The site on this target, a DUF2007 domain-containing protein from Rhodobacterales, posed a problem of covering a largely nonpolar helical surface while accommodating the polar and acidic groups at its edges. The binder was a 122-residue nanobody (VHH), numbered sequentially along its chain rather than by an antibody scheme. All structures and outcomes were computed, with each verdict resting on a score for the modelled interface and none on an experiment.

Target sequence: MKELLRTTDPTVIAFATVLLEGEGITAFAMDVHMSILDGSLGILPQRLMVADRDLFMARAILNDNGVEVLA

Starting nanobody: QVQLQESGGGLVQAGGSLRLSCAVSGSISNIVATGWYRQAPGKQREFVASILSSGLLLYRDSVKGRFTISRDNAKNTVYLQMNSLKPEDTAVYYCNAIQQVGRSGYRYAQYWGQGTQVTVSS

Modelled complex:
Amino acid sequence: MKELLRTTDPTVIAFATVLLEGEGITAFAMDVHMSILDGSLGILPQRLMVADRDLFMARAILNDNGVEVLA
Amino acid sequence: QVQLQESGGGLVQAGGSLRLSCAVSGSISNIVATGWYRQAPGKQREFVASILSSGLLLYRDSVKGRFTISRDNAKNTVYLQMNSLKPEDTAVYYCNAIQQVGRSGYRYAQYWGQGTQVTVSS
């Protein structure tokens, strides 16, 4: 599994997940633990993960549609 | 449960402008994105633009700078202002909405309008 993007905006996770599924790519949302900074924070970022074999295509799809991904 | 009604399509000369409207009705709670896709004859449907409920605006690279998406919350309507139109923008334009369903937070339903034809002549 490879990290495709990380965001605190759950609507980006929703949009990207649906967009990729329409292209036949399964994506998984995972929370990021920020224990070093402050465990009481109410806003945690999420990671969108894809299979290693899908990473290149998933990046291309998201970039073409204005969603910023990890380089 | 969500109904989408497009309007504003038509025939326009290259370089011209059109504004598409998508009226959103029905059970509209938890809509996370409303936007536009298009499909030209013989081609796959492609994303054009979306406005996320967070306020983030997303555009296909080929329309960025020419098309502007906006929302009127009082009318539950999303607009696509299309300027500097080119013959390659000719397509049926579909409104699309994504709704978060269930309480787990990762199930989504999609809804589609009937489409409106945009034809750009040279």

The site comprised a target helix spanning Pro10 to Leu19, the preceding Asp9, and a neighboring stretch from Asn63 to Val67. Each candidate carried substitutions in the nanobody and was compared with the parent, the best design at that point.

The first candidate changed leucine 52 to tryptophan, leucine 56 to tyrosine and tyrosine 106 to phenylalanine, and was far inferior by the score. In the parent, CDR2 residue Leu52 lay against target Thr11, Val12 and Phe15, Leu56 grazed target Asp9 and Val12, and Tyr106 in CDR3 met target Ala29. The candidate could not be placed reliably, perhaps because the larger CDR2 rings crowded the helix.

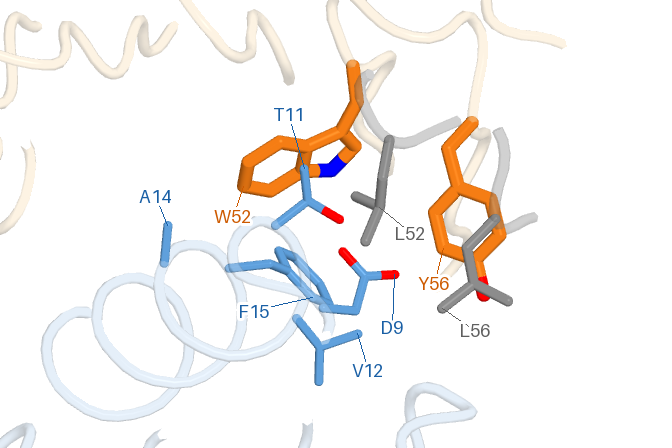
Leucine 52 to tryptophan and leucine 56 to tyrosine near target Asp9, Thr11, Val12 and Phe15, with old side chains gray, new ones orange and target residues blue. Dashes in these pictures mark polar contacts in a single prediction; the description keeps to bonds found in a majority of the models.

Changing leucine 57 to arginine, isoleucine 98 to leucine and tyrosine 106 to aspartate gave a predicted gain. In CDR3, position 98 kept target Val18 and exchanged Phe15 for Ala14, which the binder's Val32 stopped touching. Position 106 gave up target Ala29, and position 57 had no lasting contact before or after. These contacts did not explain the gain, but all three substitutions were carried forward.

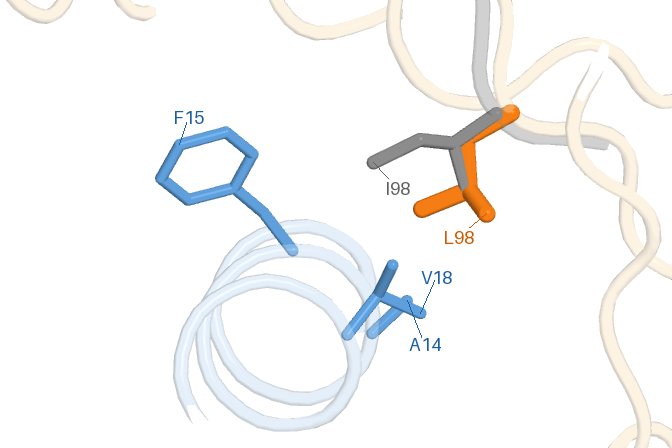
Isoleucine 98 to leucine near target Ala14, Phe15 and Val18.

With valine 32 to methionine alone, computed binding went up. This CDR1 valine had reached only target Thr11, whereas methionine covered Pro10, Thr11 and Ala14. Its longer, flexible, nonpolar side chain probably suited the shallow surface at the start of the helix. This candidate became the parent.

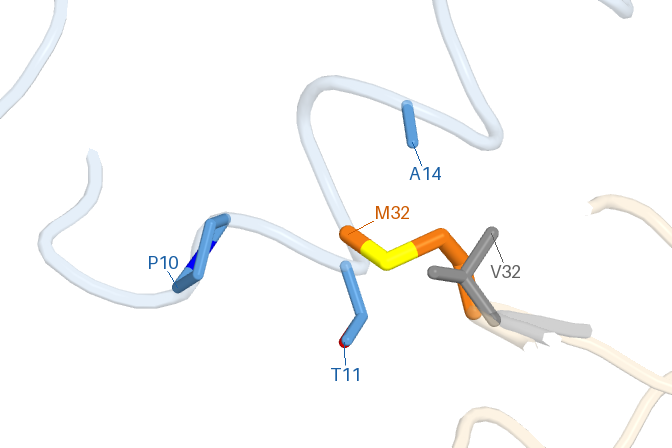
Valine 32 to methionine near target Pro10, Thr11 and Ala14.

Leucine 52 to glycine, leucine 98 to phenylalanine and tyrosine 108 to arginine together produced a large predicted loss. No dependable complex emerged. Glycine removed a side chain from the helix face, and arginine introduced charge where Tyr108 of CDR3 had covered target Ala14, Thr17 and Val18; either could have contributed.

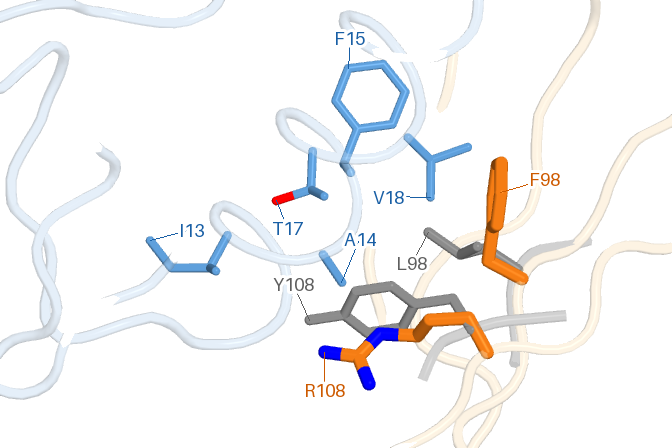
Tyrosine 108 to arginine and leucine 98 to phenylalanine, laid onto the parent's pose, near target Ala14, Phe15, Thr17 and Val18.

Aspartate 106 to proline left the score essentially unchanged. Neither residue made a persistent target contact, suggesting that the charge here mattered little. The parent kept Asp106.

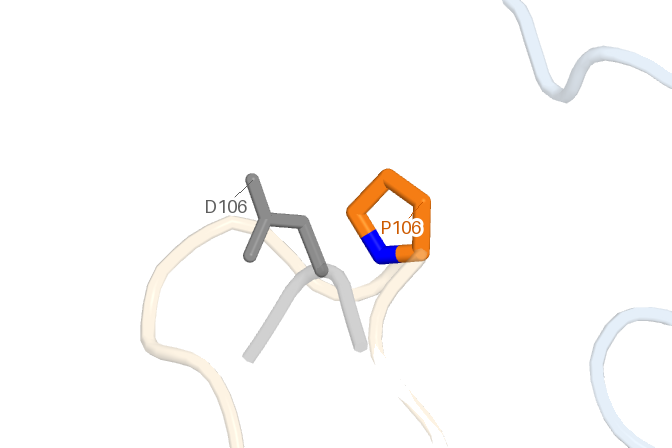
Aspartate 106 to proline, with no target residue close enough to be drawn.

Computed binding fell sharply with serine 50 to asparagine, leucine 58 to glycine and tyrosine 59 to threonine, all in CDR2. Ser50 and Leu58 had both touched target Phe15, while Tyr59 skirted target Asp64 to Gly66. The candidate's placement was uncertain, plausibly because the nonpolar cover around the Phe15 ring was disrupted.

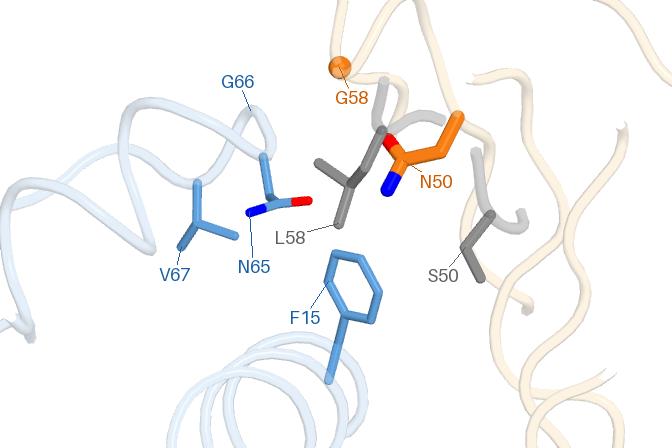
Leucine 58 to glycine and serine 50 to asparagine near target Phe15, Asn65, Gly66 and Val67.

A candidate combining tyrosine 59 to glutamine, leucine 98 to tyrosine and tyrosine 108 to phenylalanine was markedly inferior by the score. Position 98 moved from target Ala14 to Phe15 while keeping Val18, position 108 lost Thr17, and Gln59 only brushed Gly66. The binder's Ala33 gained target Phe15, but its Met32 lost Pro10, its Phe47 lost Phe15, and its Asp61 lost a backbone hydrogen bond to target Asp64. The disturbance thus extended well beyond the substituted positions.

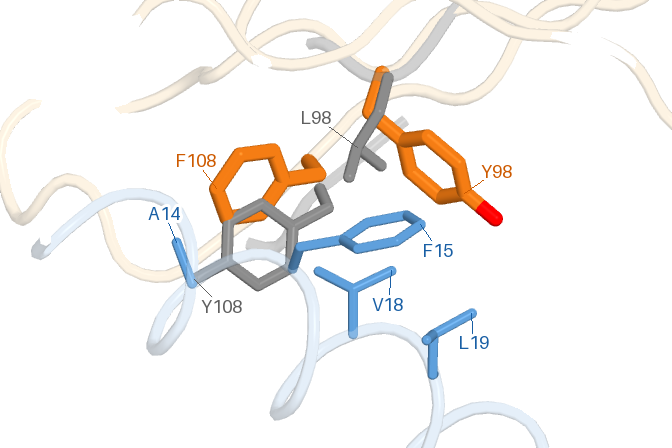
Tyrosine 108 to phenylalanine and leucine 98 to tyrosine, with the parent laid onto the new pose, near target Ala14, Phe15, Val18 and Leu19.

Leucine 98 to serine, by itself, caused a large predicted loss. Leucine had covered target Ala14 and Val18, and with serine the model found no reliable arrangement. A small hydroxyl side chain was probably a poor replacement on this hydrophobic patch.

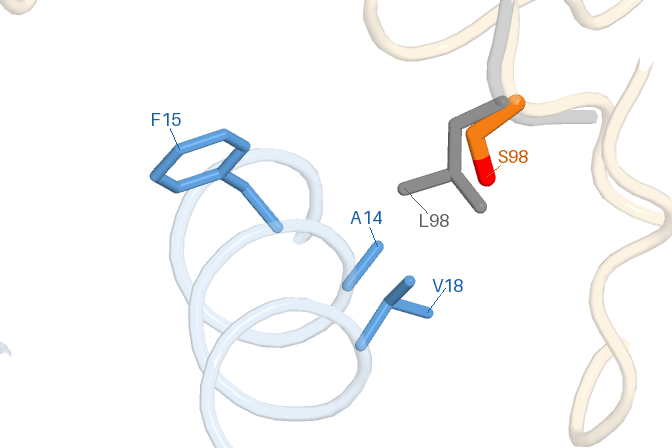
Leucine 98 to serine, laid onto the parent's pose, near target Ala14, Phe15 and Val18.

Serine 54 to glycine, leucine 98 to arginine and tyrosine 108 to isoleucine sent computed binding far down. Glycine lacked the hydroxyl of Ser54, a CDR2 residue that had hydrogen-bonded to target Asp9 and Thr11, and arginine brought charge to the nonpolar patch around target Val18. With no trustworthy pose, the effects could not be separated.

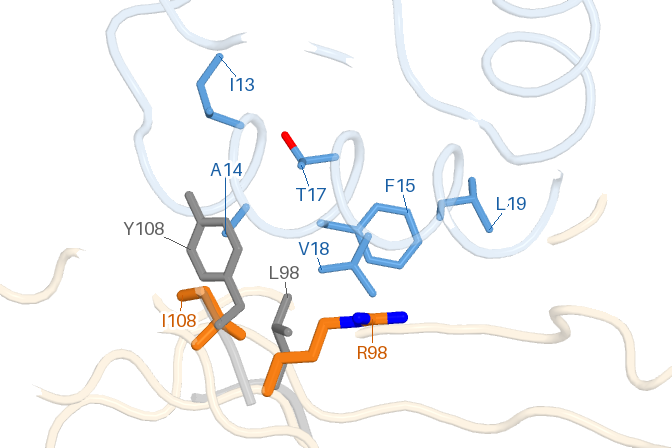
Leucine 98 to arginine and tyrosine 108 to isoleucine, laid onto the parent's pose, near target Ala14, Phe15, Thr17 and Val18.

The single substitution of leucine 52 to isoleucine was far inferior by the score. The parent's fit against target Thr11, Val12 and Phe15 gave way to an uncertain placement. Because the two residues are isomers, shape was the likely cause: isoleucine branches closer to the backbone.

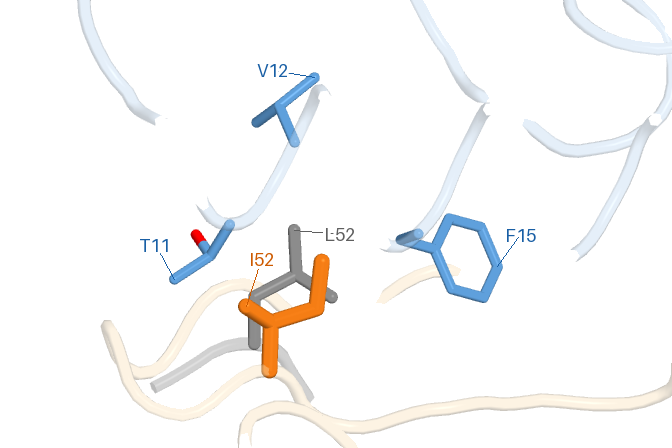
Leucine 52 to isoleucine near target Thr11, Val12 and Phe15.

Methionine 32 to histidine, leucine 52 to histidine and serine 53 to leucine led to a steep predicted loss. Polar rings replaced two nonpolar side chains that had covered the target helix from Pro10 to Phe15, which may explain why no credible complex formed. Ser53 had only grazed target Thr11.

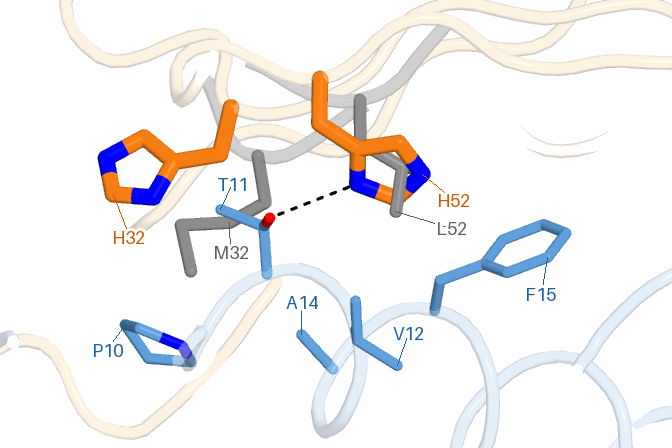
Leucine 52 to histidine and methionine 32 to histidine near target Pro10, Thr11, Val12, Ala14 and Phe15.

When leucine 98 to tyrosine was made alone, computed binding dropped heavily. Tyrosine left target Ala14 and Val18 for Phe15 and Leu19. The binder's Met32 lost target Pro10 and Thr11, and its Phe47 lost Phe15. New contacts from binder Met32 and Ala33 to target Phe15, and a hydrogen bond from binder Tyr37 to target Asn65, did not compensate. The ring was apparently too bulky for the original fit.

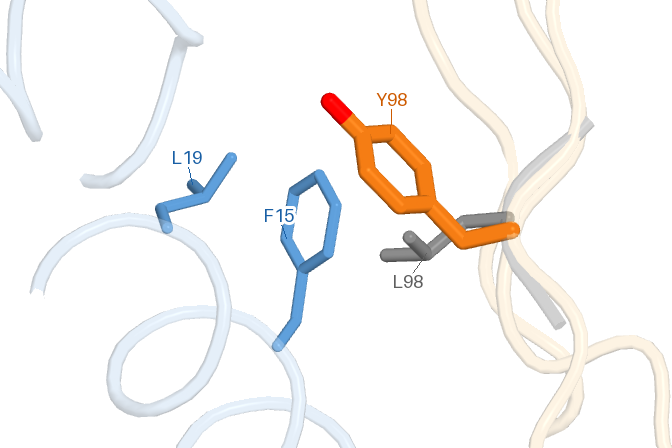
Leucine 98 to tyrosine, with the parent laid onto the new pose, near target Phe15 and Leu19.

Serine 50 to threonine, leucine 98 to phenylalanine and tyrosine 108 to leucine made a candidate much inferior by the score. The pose shifted: Thr50 lost target Phe15, Phe98 lay on Phe15 and Leu19, and Leu108 on Val18 and Leu19. Gains and losses elsewhere matched those of Tyr98 alone, pointing to the aromatic ring at 98 as a likely contributor.

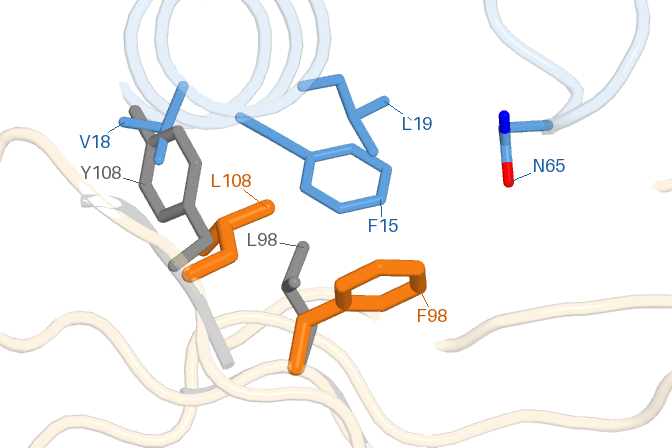
Tyrosine 108 to leucine and leucine 98 to phenylalanine, with the parent laid onto the new pose, near target Phe15, Val18 and Leu19.

Computed binding held about level with leucine 58 to isoleucine. Isoleucine kept target Phe15 and added Gly66 and Val67, so this position tolerated a different nonpolar shape, although the extra contacts brought no clear benefit. The parent was retained.

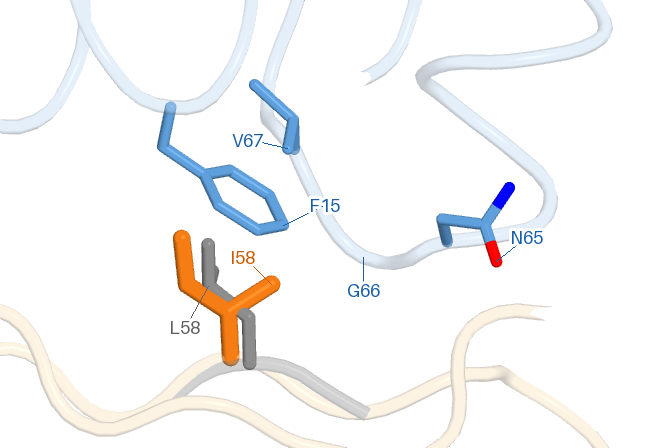
Leucine 58 to isoleucine near target Phe15, Gly66 and Val67.

The combination of leucine 58 to phenylalanine, leucine 98 to isoleucine and serine 104 to glycine was superior by the score. Phe58 extended from target Phe15 to Gly66 and Val67, Ile98 exchanged Ala14 for Phe15 while keeping Val18, and position 104 in CDR3 still had no stable contact. Closer enclosure of target Phe15 may have helped, but no substitution could be credited alone, and Ile58 had reached the same residues without a gain. All three entered the parent.

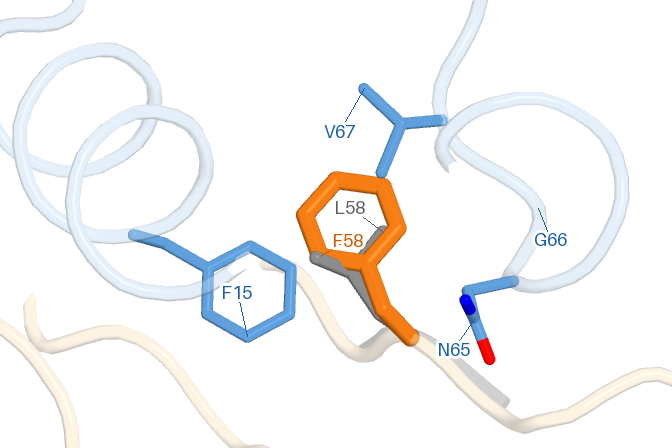
Leucine 58 to phenylalanine near target Phe15, Gly66 and Val67.

A large predicted loss followed methionine 32 to isoleucine, phenylalanine 58 to leucine and glycine 104 to tyrosine. Ile32 kept only target Ala14, losing Pro10 and Thr11; Leu58 lost target Gly66; and Tyr104 found no steady partner. The shorter reach at 32 was consistent with methionine's earlier advantage over valine, though it was not isolated here.

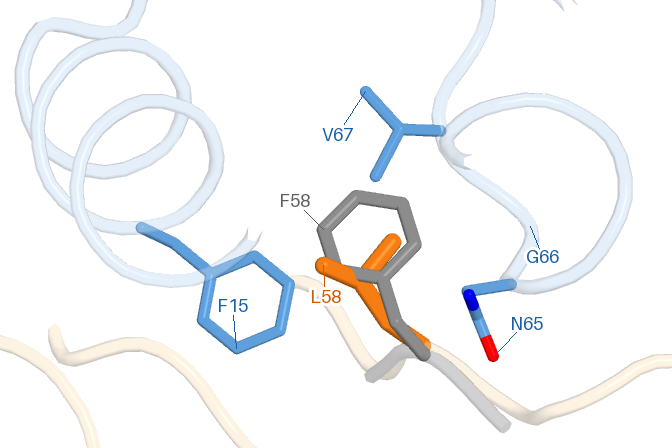
Phenylalanine 58 to leucine near target Phe15, Gly66 and Val67.

Leucine 52 to lysine, phenylalanine 58 to arginine and isoleucine 98 to leucine lowered computed binding greatly. The model could not settle on a complex. Since Leu98 had been tolerated before, the likelier cause was the two charges replacing nonpolar neighbors of target Phe15.

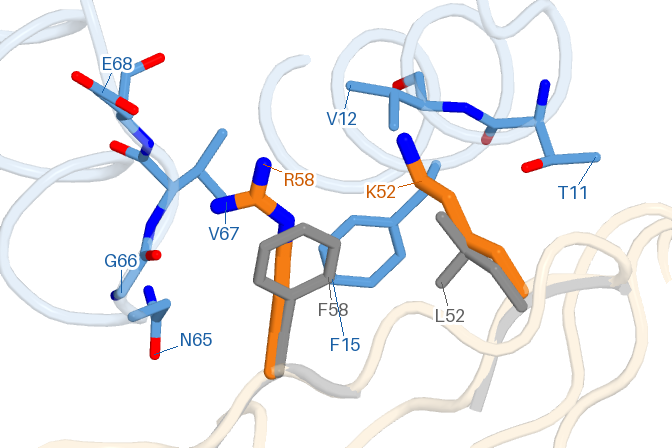
Phenylalanine 58 to arginine and leucine 52 to lysine, laid onto the parent's pose, near target Thr11, Val12, Phe15 and Val67.

With leucine 52 to isoleucine, isoleucine 98 to phenylalanine and tyrosine 108 to phenylalanine, the candidate was far inferior by the score. All three parent residues had rested on the target helix, and no reliable placement remained. Ile52 alone had done as much in an earlier parent, so little could be inferred about the other two.

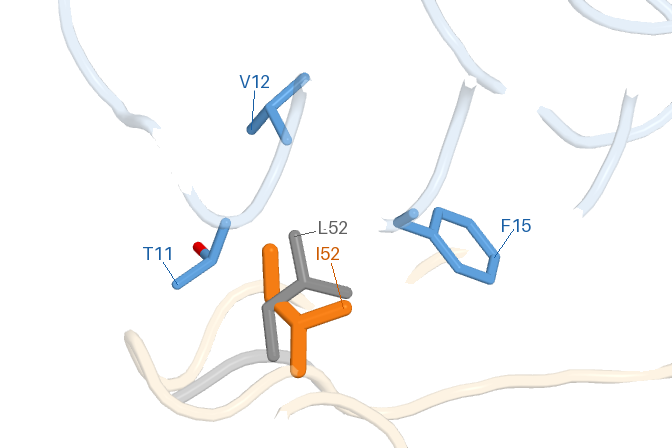
Leucine 52 to isoleucine near target Thr11, Val12 and Phe15.

Arginine 107 to histidine made no appreciable difference to computed binding. This CDR3 arginine had only skimmed target Ile13, Ala29 and Gln46, and histidine kept no regular contact, consistent with a peripheral role. The parent kept Arg107.

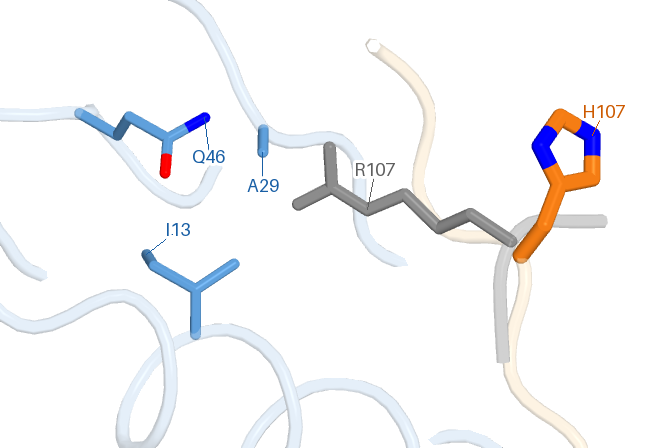
Arginine 107 to histidine near target Ile13, Ala29 and Gln46.

The best design was therefore this parent, which differed from the start by Met32, Arg57, Phe58, Gly104 and Asp106, with position 98 restored to isoleucine. It was far superior to the start by the score, and its interface was predicted with confidence.

Final nanobody: QVQLQESGGGLVQAGGSLRLSCAVSGSISNIMATGWYRQAPGKQREFVASILSSGLRFYRDSVKGRFTISRDNAKNTVYLQMNSLKPEDTAVYYCNAIQQVGRGGDRYAQYWGQGTQVTVSS

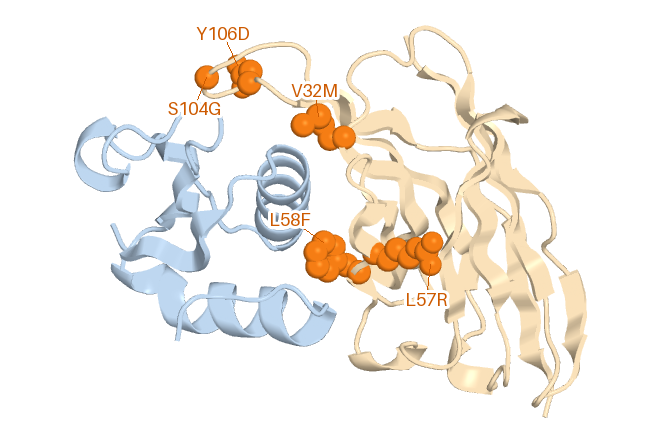
The final complex, with the target pale blue, the binder pale orange and side chains that differ from the start as orange spheres.

Overall, the predictions favored a closely fitted nonpolar surface around target Phe15 and Val18. On the binder, this meant leucine specifically at 52, isoleucine or leucine at 98, a long flexible methionine at 32 to reach target Pro10, and a sizeable hydrophobic residue such as phenylalanine at 58. Framework Phe47 and the small Ser50 completed the cover of target Phe15, while Tyr108 and Gln110 lay against target Val18. Hydrogen bonds at the edges joined binder Ser54 to target Asp9 and Thr11, and the backbone of binder Asp61 to target Asp64, despite their like charges. Ser50, Ser54 and Tyr108 were replaced only in combinations, so the case for keeping them was less direct, while positions 106 and 107 appeared permissive. The predictions argued against isoleucine at 52, against small polar or aromatic residues at 98 and, less directly, against charges or glycine within the nonpolar core.